# Side-chain changes in an antibody Fv against a RelE/ParE family toxin

The target is a type II toxin-antitoxin system RelE/ParE family toxin from Prevotellaceae.

Target sequence: MELRWLPFASEQLRADMQYVVDNFGEITAKKSLRRILDKVNELRKNPDIGIWDKKFSSDGIKVRHLNIGPNMVFYLIDRYEVVVIAVMHCKQSSYVINRAIRYALKNFFES

Starting Fv, numbered sequentially along each chain: VH: EVQLVESGGGLVQPGGSLRLSCAASGFISRSYPMVWVRQAPGKGLEWVAFIRHAESNKYYADTMKGRFTISRDNSKNTLYLQMNSLRAEDTAVYYCTREPLDPSDPSVWGQGTLVTVSS VL: DIQMTQSPSSLSASVGDRVTITCSASSSVSAVYWYQQKPGKSPKPWIYRTSNLYSGVPSRFSGSGSGTDFTLTISSLQPEDFATYYCQHVDKYSYTFGQGTKVEIK

Here is the predicted structure of the unmutated complex.
Amino acid sequence: MELRWLPFASEQLRADMQYVVDNFGEITAKKSLRRILDKVNELRKNPDIGIWDKKFSSDGIKVRHLNIGPNMVFYLIDRYEVVVIAVMHCKQSSYVINRAIRYALKNFFES
Amino acid sequence: EVQLVESGGGLVQPGGSLRLSCAASGFISRSYPMVWVRQAPGKGLEWVAFIRHAESNKYYADTMKGRFTISRDNSKNTLYLQMNSLRAEDTAVYYCTREPLDPSDPSVWGQGTLVTVSS
Amino acid sequence: DIQMTQSPSSLSASVGDRVTITCSASSSVSAVYWYQQKPGKSPKPWIYRTSNLYSGVPSRFSGSGSGTDFTLTISSLQPEDFATYYCQHVDKYSYTFGQGTKVEIK
């Protein structure tokens, strides 16, 4: 399957990696980024490996996520592609995550 | 429960025009890809056109390009197929489908409407 | 344009037989979808992403394949399985069906 990142998700990942650079150095950030990208790339062949988030899902839309260290990577499965919609931290509240997912879904449907 | 009902089929002369409608119940259609699929008598399934969630995301099978136009009115939960310059080979049952975003949910199919193009 | 070719176009089989239907793509695809259609009825979604059965589809059905070659198998044919089966490829630009395989009673 094709793999696509929404701009919102790409920016969240960039910001998270910049935080790791600033606090733990470039070597640690590079390893963390590679781990995230490698795991997300697995979705091309095995899109069903994520956890289905019923609380963020509705109307034929199924939001799923991967846990990769402290990061949650939220994605959708379309018929021909997997779309990464958000990257969140596991300590963020359900309220913050829900708002981010709603924003990401709005952008997805307008693209 | 979601239901799709096609209408607007009938007998039309070659070169004529016809507009098919697909009324949806029990769902919000703006989020779902919608597809027209046809089946000539005794033949297989053939996709005609589809529209994705953005109105500008319209696609057509090569044999229908320039003759058919897909559209939808989300305020009425209705999908349309405008068919122009009709030919005998366009004779078929026309189905509309609602495709889920995630393919682990099944598509929903209407019962079809018959279009007959004959002199 | 990816074309989907099914084989055989039709077959006759008895209740209890093992039935295999093939679907070949003109170039490599990541997955196929299968539909069952009975005369006078709309097609029913049957299998998604090559091997996953929709809810309510009997476990005697299975799907497999990769690249250009895909199969639908019925391990022990039942009276309600006599129908036409279609494979499908979906991409950004098209919803392409195979020509169908009719499974008839012998």

All structures and effects described here are computed predictions, and none has been measured.

## Heavy-chain aspartate 102 to threonine

The starting Fv is the first reference, the best design so far. Its heavy-chain Asp102, in CDR-H3, rests against target Lys62 and forms a salt bridge with target Arg64. Changing it to threonine is predicted to weaken binding greatly, and the reference stands. Thr102 only grazes target Gly60, Lys62 and Ile77, suggesting that this basic patch needs a negatively charged partner.

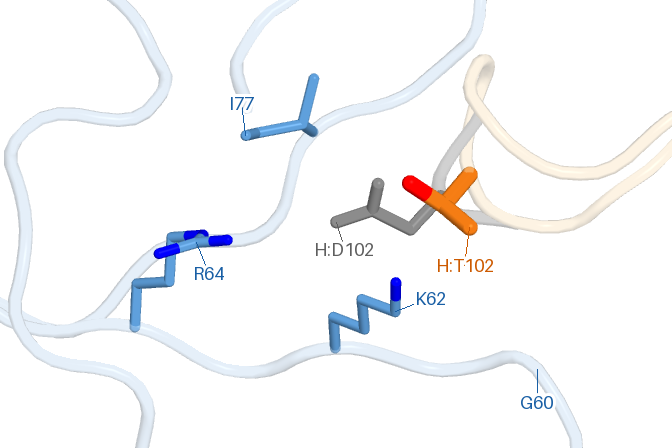
Heavy-chain aspartate 102 (gray, old) to threonine (orange, new), with target Gly60, Lys62, Arg64 and Ile77 in blue. These views use one predicted model apiece and draw its polar contacts as dashes; only those that persist from model to model count as bonds in the text.

## Heavy-chain alanine 54 to methionine

Heavy-chain Ala54, in CDR-H2, lies just within reach of target Ser111. With methionine here, predicted binding is essentially unchanged, and alanine stays. Met54 merely brushes target Phe109 and Glu110, so the longer side chain apparently finds little to grip.

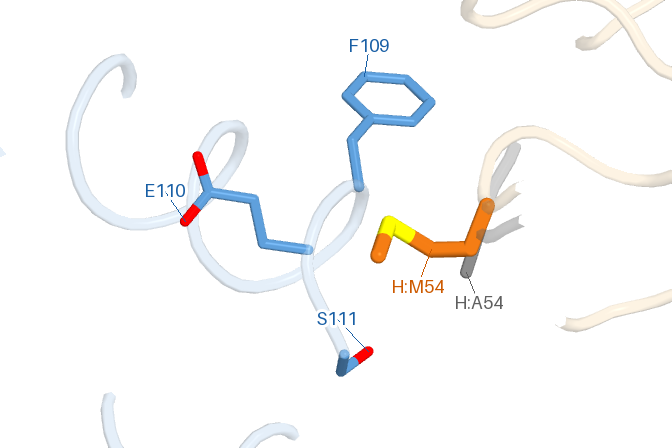
Heavy-chain alanine 54 to methionine, with target Phe109, Glu110 and Ser111.

## Heavy-chain serine 104 to alanine and light-chain arginine 49 to phenylalanine

Heavy-chain Ser104, in CDR-H3, hydrogen-bonds to target Lys62. Light-chain Arg49, in CDR-L2, lies against target Pro47 and forms a salt bridge with target Asp48. Replacing them with alanine and phenylalanine, respectively, is predicted to weaken binding sharply, and neither change is kept. The variant cannot be placed reliably on the target. Removing two polar interactions is a plausible cause, but their shares cannot be separated.

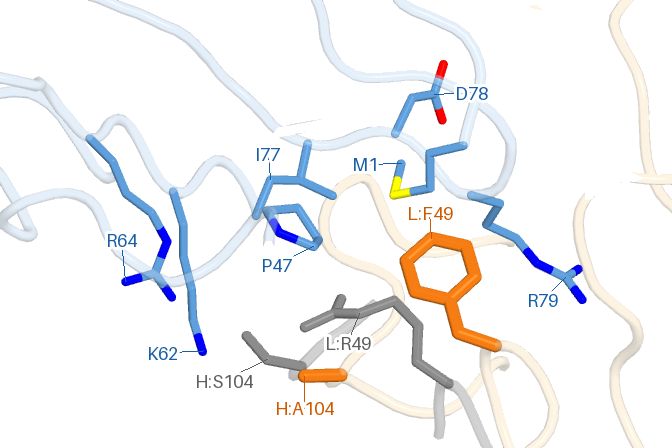
Heavy-chain serine 104 to alanine and light-chain arginine 49 to phenylalanine, with target Pro47, Lys62 and Arg64.

## Heavy-chain serine 104 to phenylalanine and serine 107 to threonine

This variant puts phenylalanine at heavy-chain Ser104, the partner of target Lys62, and threonine at heavy-chain Ser107, which has no consistent target contact. The pair is predicted to weaken binding greatly and is discarded. Phe104 presses against target Asp48, Arg64 and Ile77, Thr107 skims target Arg79, and light-chain Arg49 loses its salt bridge. The ring may disturb the charge pairing, although neither change is tested alone.

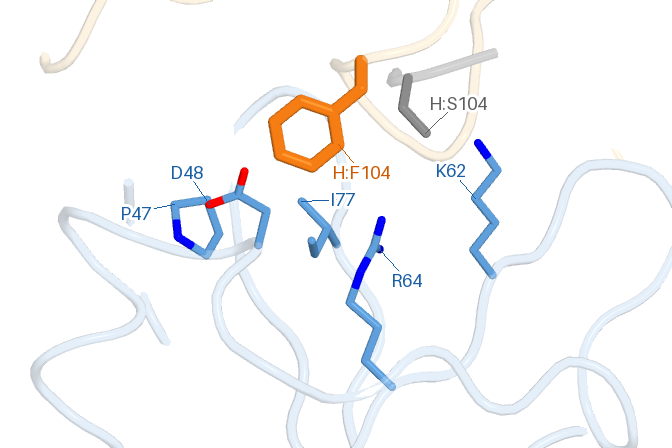
Heavy-chain serine 104 to phenylalanine, with target Asp48, Lys62, Arg64 and Ile77.

## Heavy-chain aspartate 102 to arginine

Arginine replaces heavy-chain Asp102, which contacts target Lys62 and Arg64. The charge reversal is predicted to weaken binding severely, so aspartate remains. No dependable bound arrangement emerges, probably because the change removes a salt bridge and brings a positive charge toward two others.

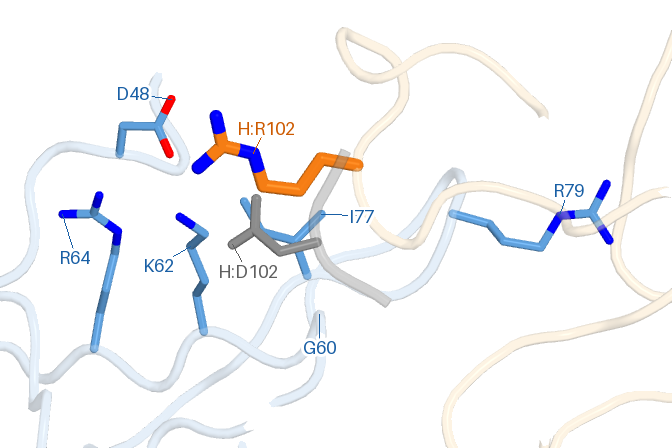
Heavy-chain aspartate 102 to arginine, with target Lys62, Arg64 and Arg79.

## Light-chain aspartate 91 to threonine

Light-chain Asp91, in CDR-L3, makes marginal contact with target Tyr80. Threonine at this position is predicted to strengthen binding, and the variant becomes the reference.

Thr91 touches target Tyr80 just as lightly, so its own contacts do not explain the gain. Elsewhere, heavy-chain Leu101 trades target Ile61 for Asp78, and heavy-chain Asp102 gains a backbone-to-backbone hydrogen bond with target Gly60. The effect may be indirect, through the seating of CDR-H3.

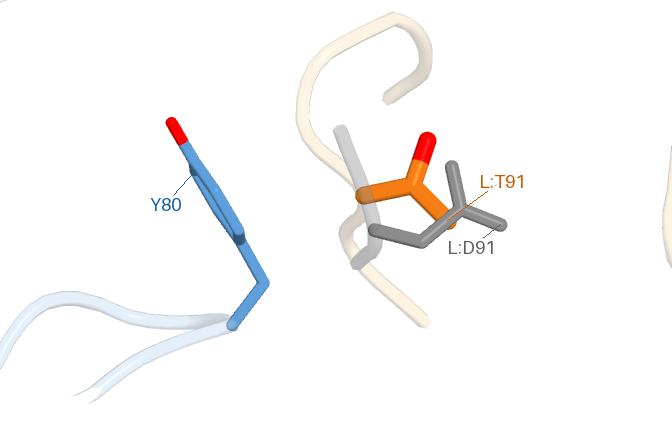
Light-chain aspartate 91 to threonine, with target Tyr80.

## Light-chain arginine 49 to tyrosine

Light-chain Arg49, which meets target Pro47 and pairs with target Asp48, becomes tyrosine. This is predicted to weaken binding, and arginine is retained. Tyr49 lies against target Met1 and Pro47, while heavy-chain Leu101 gains contacts and CDR-H1 loses some. Aromatic packing appears to be a poor substitute for the salt bridge.

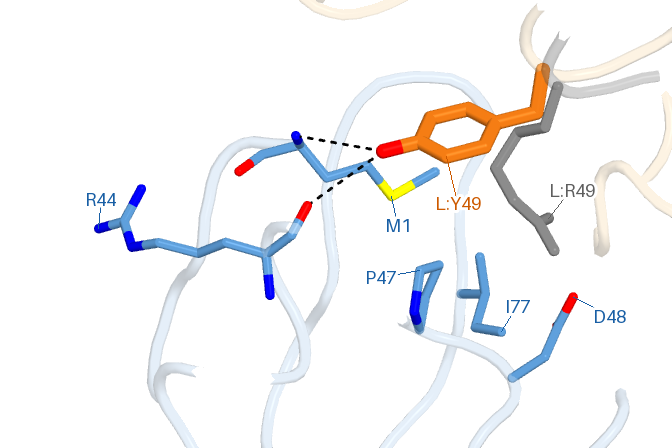
Light-chain arginine 49 to tyrosine, with target Met1, Pro47 and Asp48.

## Heavy-chain proline 100 to asparagine

Heavy-chain Pro100, in CDR-H3, lightly touches target Gly60 and Arg79. Asparagine is predicted to leave binding about the same and is not adopted. Asn100 makes the same faint contacts, so its amide seems to add nothing useful.

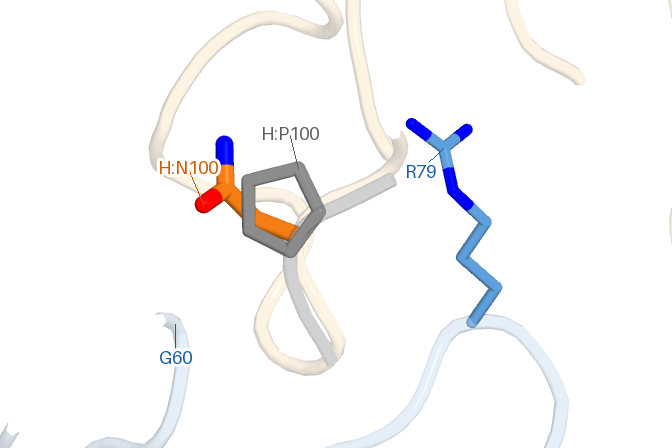
Heavy-chain proline 100 to asparagine, with target Gly60 and Arg79.

## Heavy-chain serine 31 to aspartate

In the reference, heavy-chain Ser31 of CDR-H1 sits against target Ile61 and Phe109. A change to aspartate is predicted to weaken binding greatly, and serine stays. Asp31 holds no stable target contact, and neighboring heavy-chain Tyr32 loses its hydrogen bond to the backbone of target Gly60. A carboxylate is costly to strip of water and probably suits this hydrophobic surface poorly.

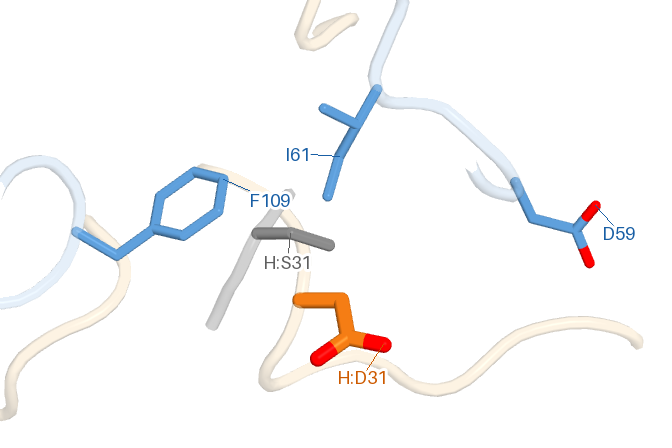
Heavy-chain serine 31 to aspartate, with target Asp59, Ile61 and Phe109.

## Heavy-chain proline 33 to isoleucine and histidine 53 to phenylalanine

Heavy-chain Pro33, in CDR-H1, has no persistent target contact, whereas heavy-chain His53, in CDR-H2, lies against target Phe108 and Phe109. Together, isoleucine at 33 and phenylalanine at 53 are predicted to strengthen binding, and both enter the reference.

Ile33 still lacks a lasting contact, Phe53 keeps both aromatic neighbors, and heavy-chain Leu101 regains target Ile61. A less polar ring may suit the target helix, or replacing proline may let the loops settle differently. Neither change can be credited alone.

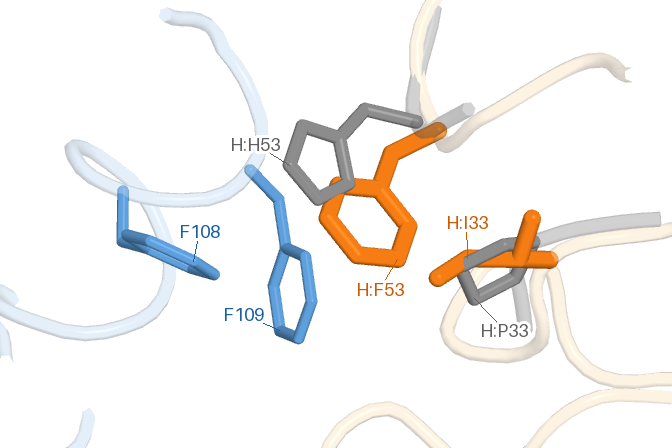
Heavy-chain proline 33 to isoleucine and histidine 53 to phenylalanine, with target Phe108 and Phe109.

## Heavy-chain phenylalanine 53 to glutamine

The newly introduced heavy-chain Phe53, in contact with target Phe108 and Phe109, now becomes glutamine. The change is predicted to strengthen binding and is carried forward into the reference.

Gln53 retains only target Phe109, and heavy-chain Ser31, Pro100 and Asp102 also give up contacts. Heavy-chain Asn57, however, gains a hydrogen bond to the backbone of target Phe109. Glutamine may let CDR-H2 adopt a better position, though the contacts explain the gain only partly.

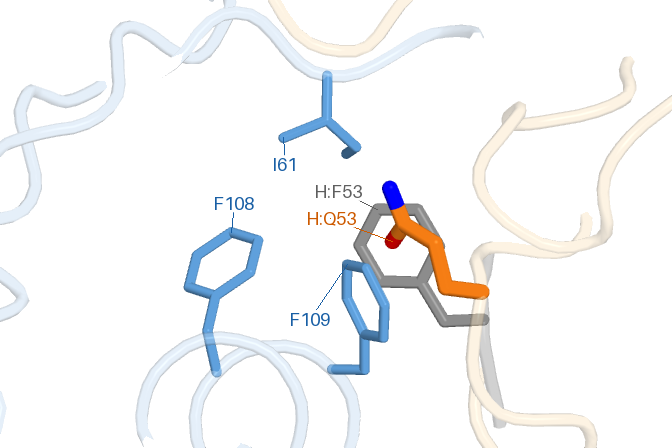
Heavy-chain phenylalanine 53 to glutamine, with target Ile61, Phe108 and Phe109.

## Light-chain lysine 92 to isoleucine

Light-chain Lys92, in CDR-L3, leans on target Tyr80. Isoleucine in its place is predicted to weaken binding sharply and is rejected. The modelled complex is too uncertain to assign contacts. Lysine can lay its flexible chain along a ring while keeping its charge in water, which a shorter, branched residue may be unable to mimic.

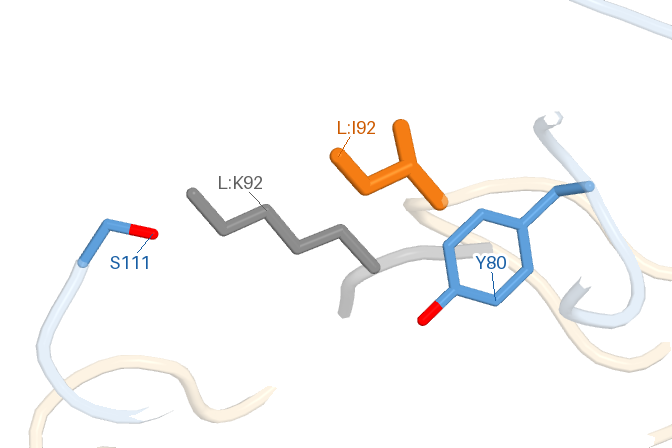
Light-chain lysine 92 to isoleucine, with target Tyr80 and Ser111.

## Heavy-chain aspartate 102 to threonine and light-chain lysine 92 to arginine

Threonine replaces heavy-chain Asp102, beside target Lys62 and Arg64, and arginine replaces light-chain Lys92, beside target Tyr80. The combination is predicted to weaken binding greatly, leaving the reference as it is.

Thr102 only skims target Gly60, Ile77 and Asp78. Arg92 forms a salt bridge with target Glu81, but both it and heavy-chain Arg52 come near the like charge of target Arg4. Since Thr102 alone is strongly unfavorable in the starting Fv, it may account for much of the loss.

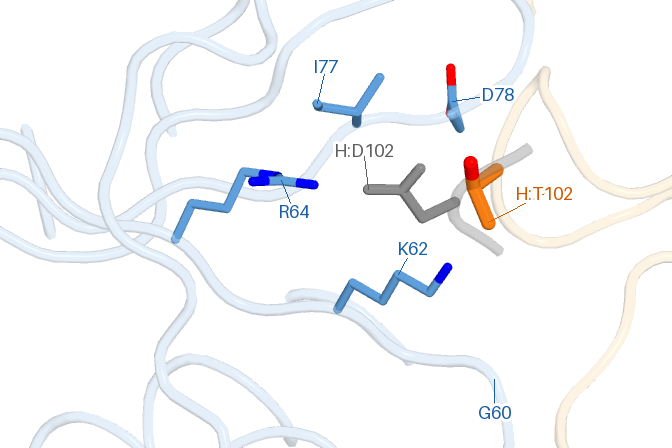
Heavy-chain aspartate 102 to threonine, with target Lys62, Arg64, Ile77 and Asp78.

## Heavy-chain aspartate 102 to serine

Here serine takes the place of heavy-chain Asp102, the salt-bridge partner of target Arg64. Binding is predicted to weaken severely, and the variant is dropped. It yields no reliable placement on the target. Serine, threonine and arginine differ in size and shape but all lack the carboxylate, which is therefore the likely requirement.

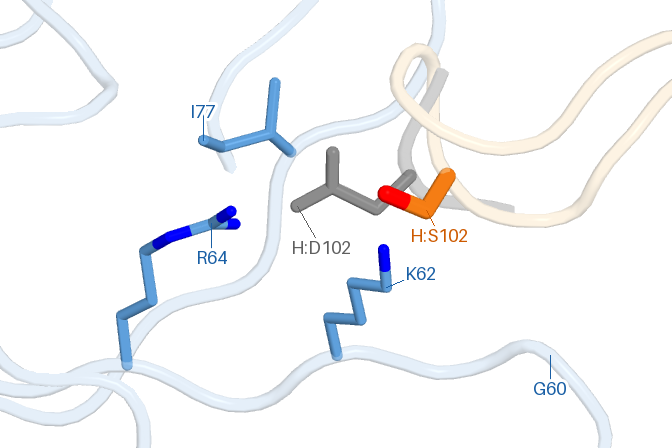
Heavy-chain aspartate 102 to serine, with target Gly60, Lys62, Arg64 and Ile77.

## Heavy-chain asparagine 57 to glutamate

Heavy-chain Asn57, in CDR-H2, hydrogen-bonds to the backbone of target Phe109. Substituting glutamate is predicted to weaken binding, so asparagine is kept. Glu57 makes no sustained target contact, perhaps because it is longer and, unlike an amide, cannot donate a hydrogen bond.

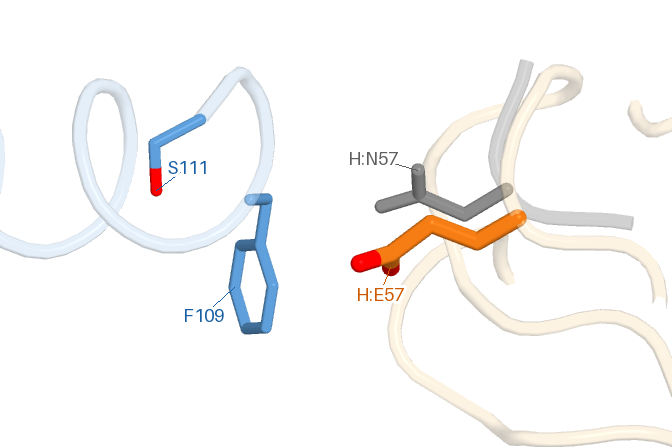
Heavy-chain asparagine 57 to glutamate, with target Phe109 and Ser111.

## Heavy-chain alanine 54 to asparagine and light-chain arginine 49 to leucine

Heavy-chain Ala54, now resting on target Glu110, becomes asparagine, and light-chain Arg49, at target Pro47 and Asp48, becomes leucine. These changes are predicted to weaken binding greatly, and neither is retained.

Asn54 only brushes target Phe109, Glu110 and Ser111, Leu49 contacts target Met1, and heavy-chain Asn57 loses its hydrogen bond. The missing salt bridge fits the other variants at light-chain position 49, but Asn54 may also contribute.

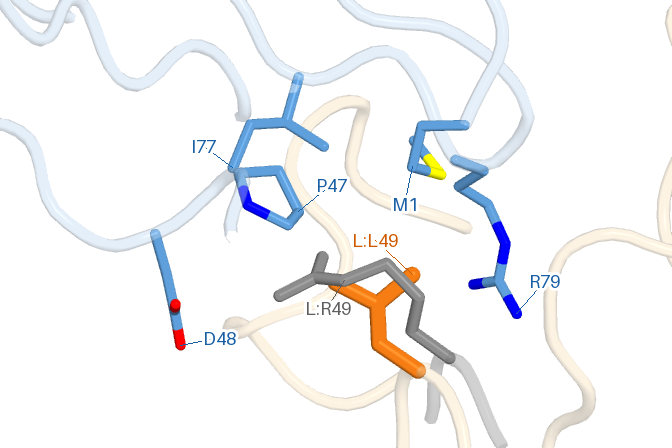
Light-chain arginine 49 to leucine, with target Met1, Pro47 and Asp48.

## Heavy-chain proline 100 to threonine

In the current reference, the backbone of heavy-chain Pro100 hydrogen-bonds to target Arg79. Threonine here is predicted to weaken binding, and proline remains. Thr100 keeps that bond and contacts target Gly60, but the backbone of heavy-chain Leu101 loses its own bond to target Arg79. Asparagine is tolerated in an earlier reference, so threonine's branching or the altered surroundings may matter more than losing proline.

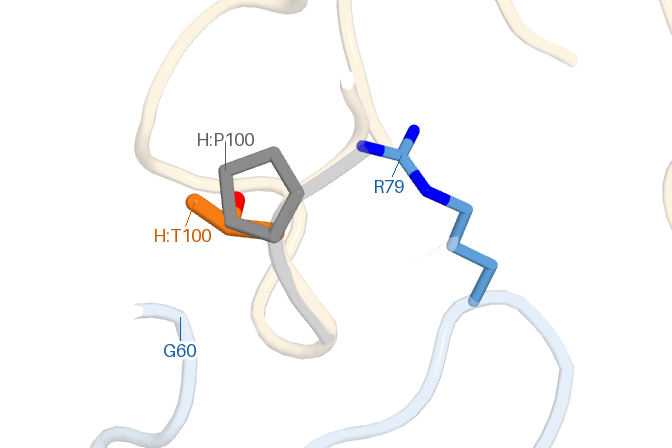
Heavy-chain proline 100 to threonine, with target Gly60 and Arg79.

## The final design and what the predictions favor

The best design carries light-chain aspartate 91 to threonine, heavy-chain proline 33 to isoleucine and heavy-chain histidine 53 to glutamine. Together they are predicted to strengthen binding greatly over the starting Fv, and the interface is modelled with confidence.

Final Fv: VH: EVQLVESGGGLVQPGGSLRLSCAASGFISRSYIMVWVRQAPGKGLEWVAFIRQAESNKYYADTMKGRFTISRDNSKNTLYLQMNSLRAEDTAVYYCTREPLDPSDPSVWGQGTLVTVSS VL: DIQMTQSPSSLSASVGDRVTITCSASSSVSAVYWYQQKPGKSPKPWIYRTSNLYSGVPSRFSGSGSGTDFTLTISSLQPEDFATYYCQHVTKYSYTFGQGTKVEIK

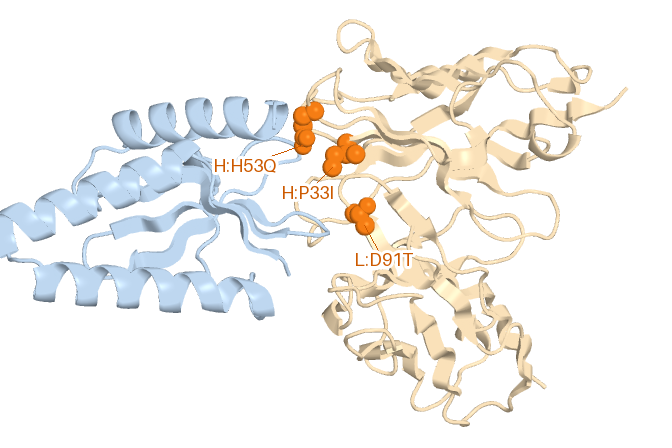
The final complex, with the target pale blue, the Fv pale orange and side chains that differ from the start as orange spheres.

The predictions favor a binder that matches the target's charges, above all with aspartate at heavy-chain 102 for target Arg64 and arginine at light-chain 49 for target Asp48. CDR-H3 supplies the center of the interface. Its Glu99 and Asp105 pair with target Arg79 and Lys62, while its Leu101 and Pro103 provide nonpolar packing, although none of these four is varied.

Around this center, the predictions favor a small, neutral serine at heavy-chain 31, amides at heavy-chain 53 and 57, threonine over aspartate at light-chain 91, and lysine at light-chain 92. Serine at heavy-chain 104 also appears worth keeping, on the evidence of paired changes only. They disfavor trading either tested salt bridge for other contacts, placing acids at heavy-chain 31 or 57, and introducing threonine at heavy-chain 100 or isoleucine at light-chain 92.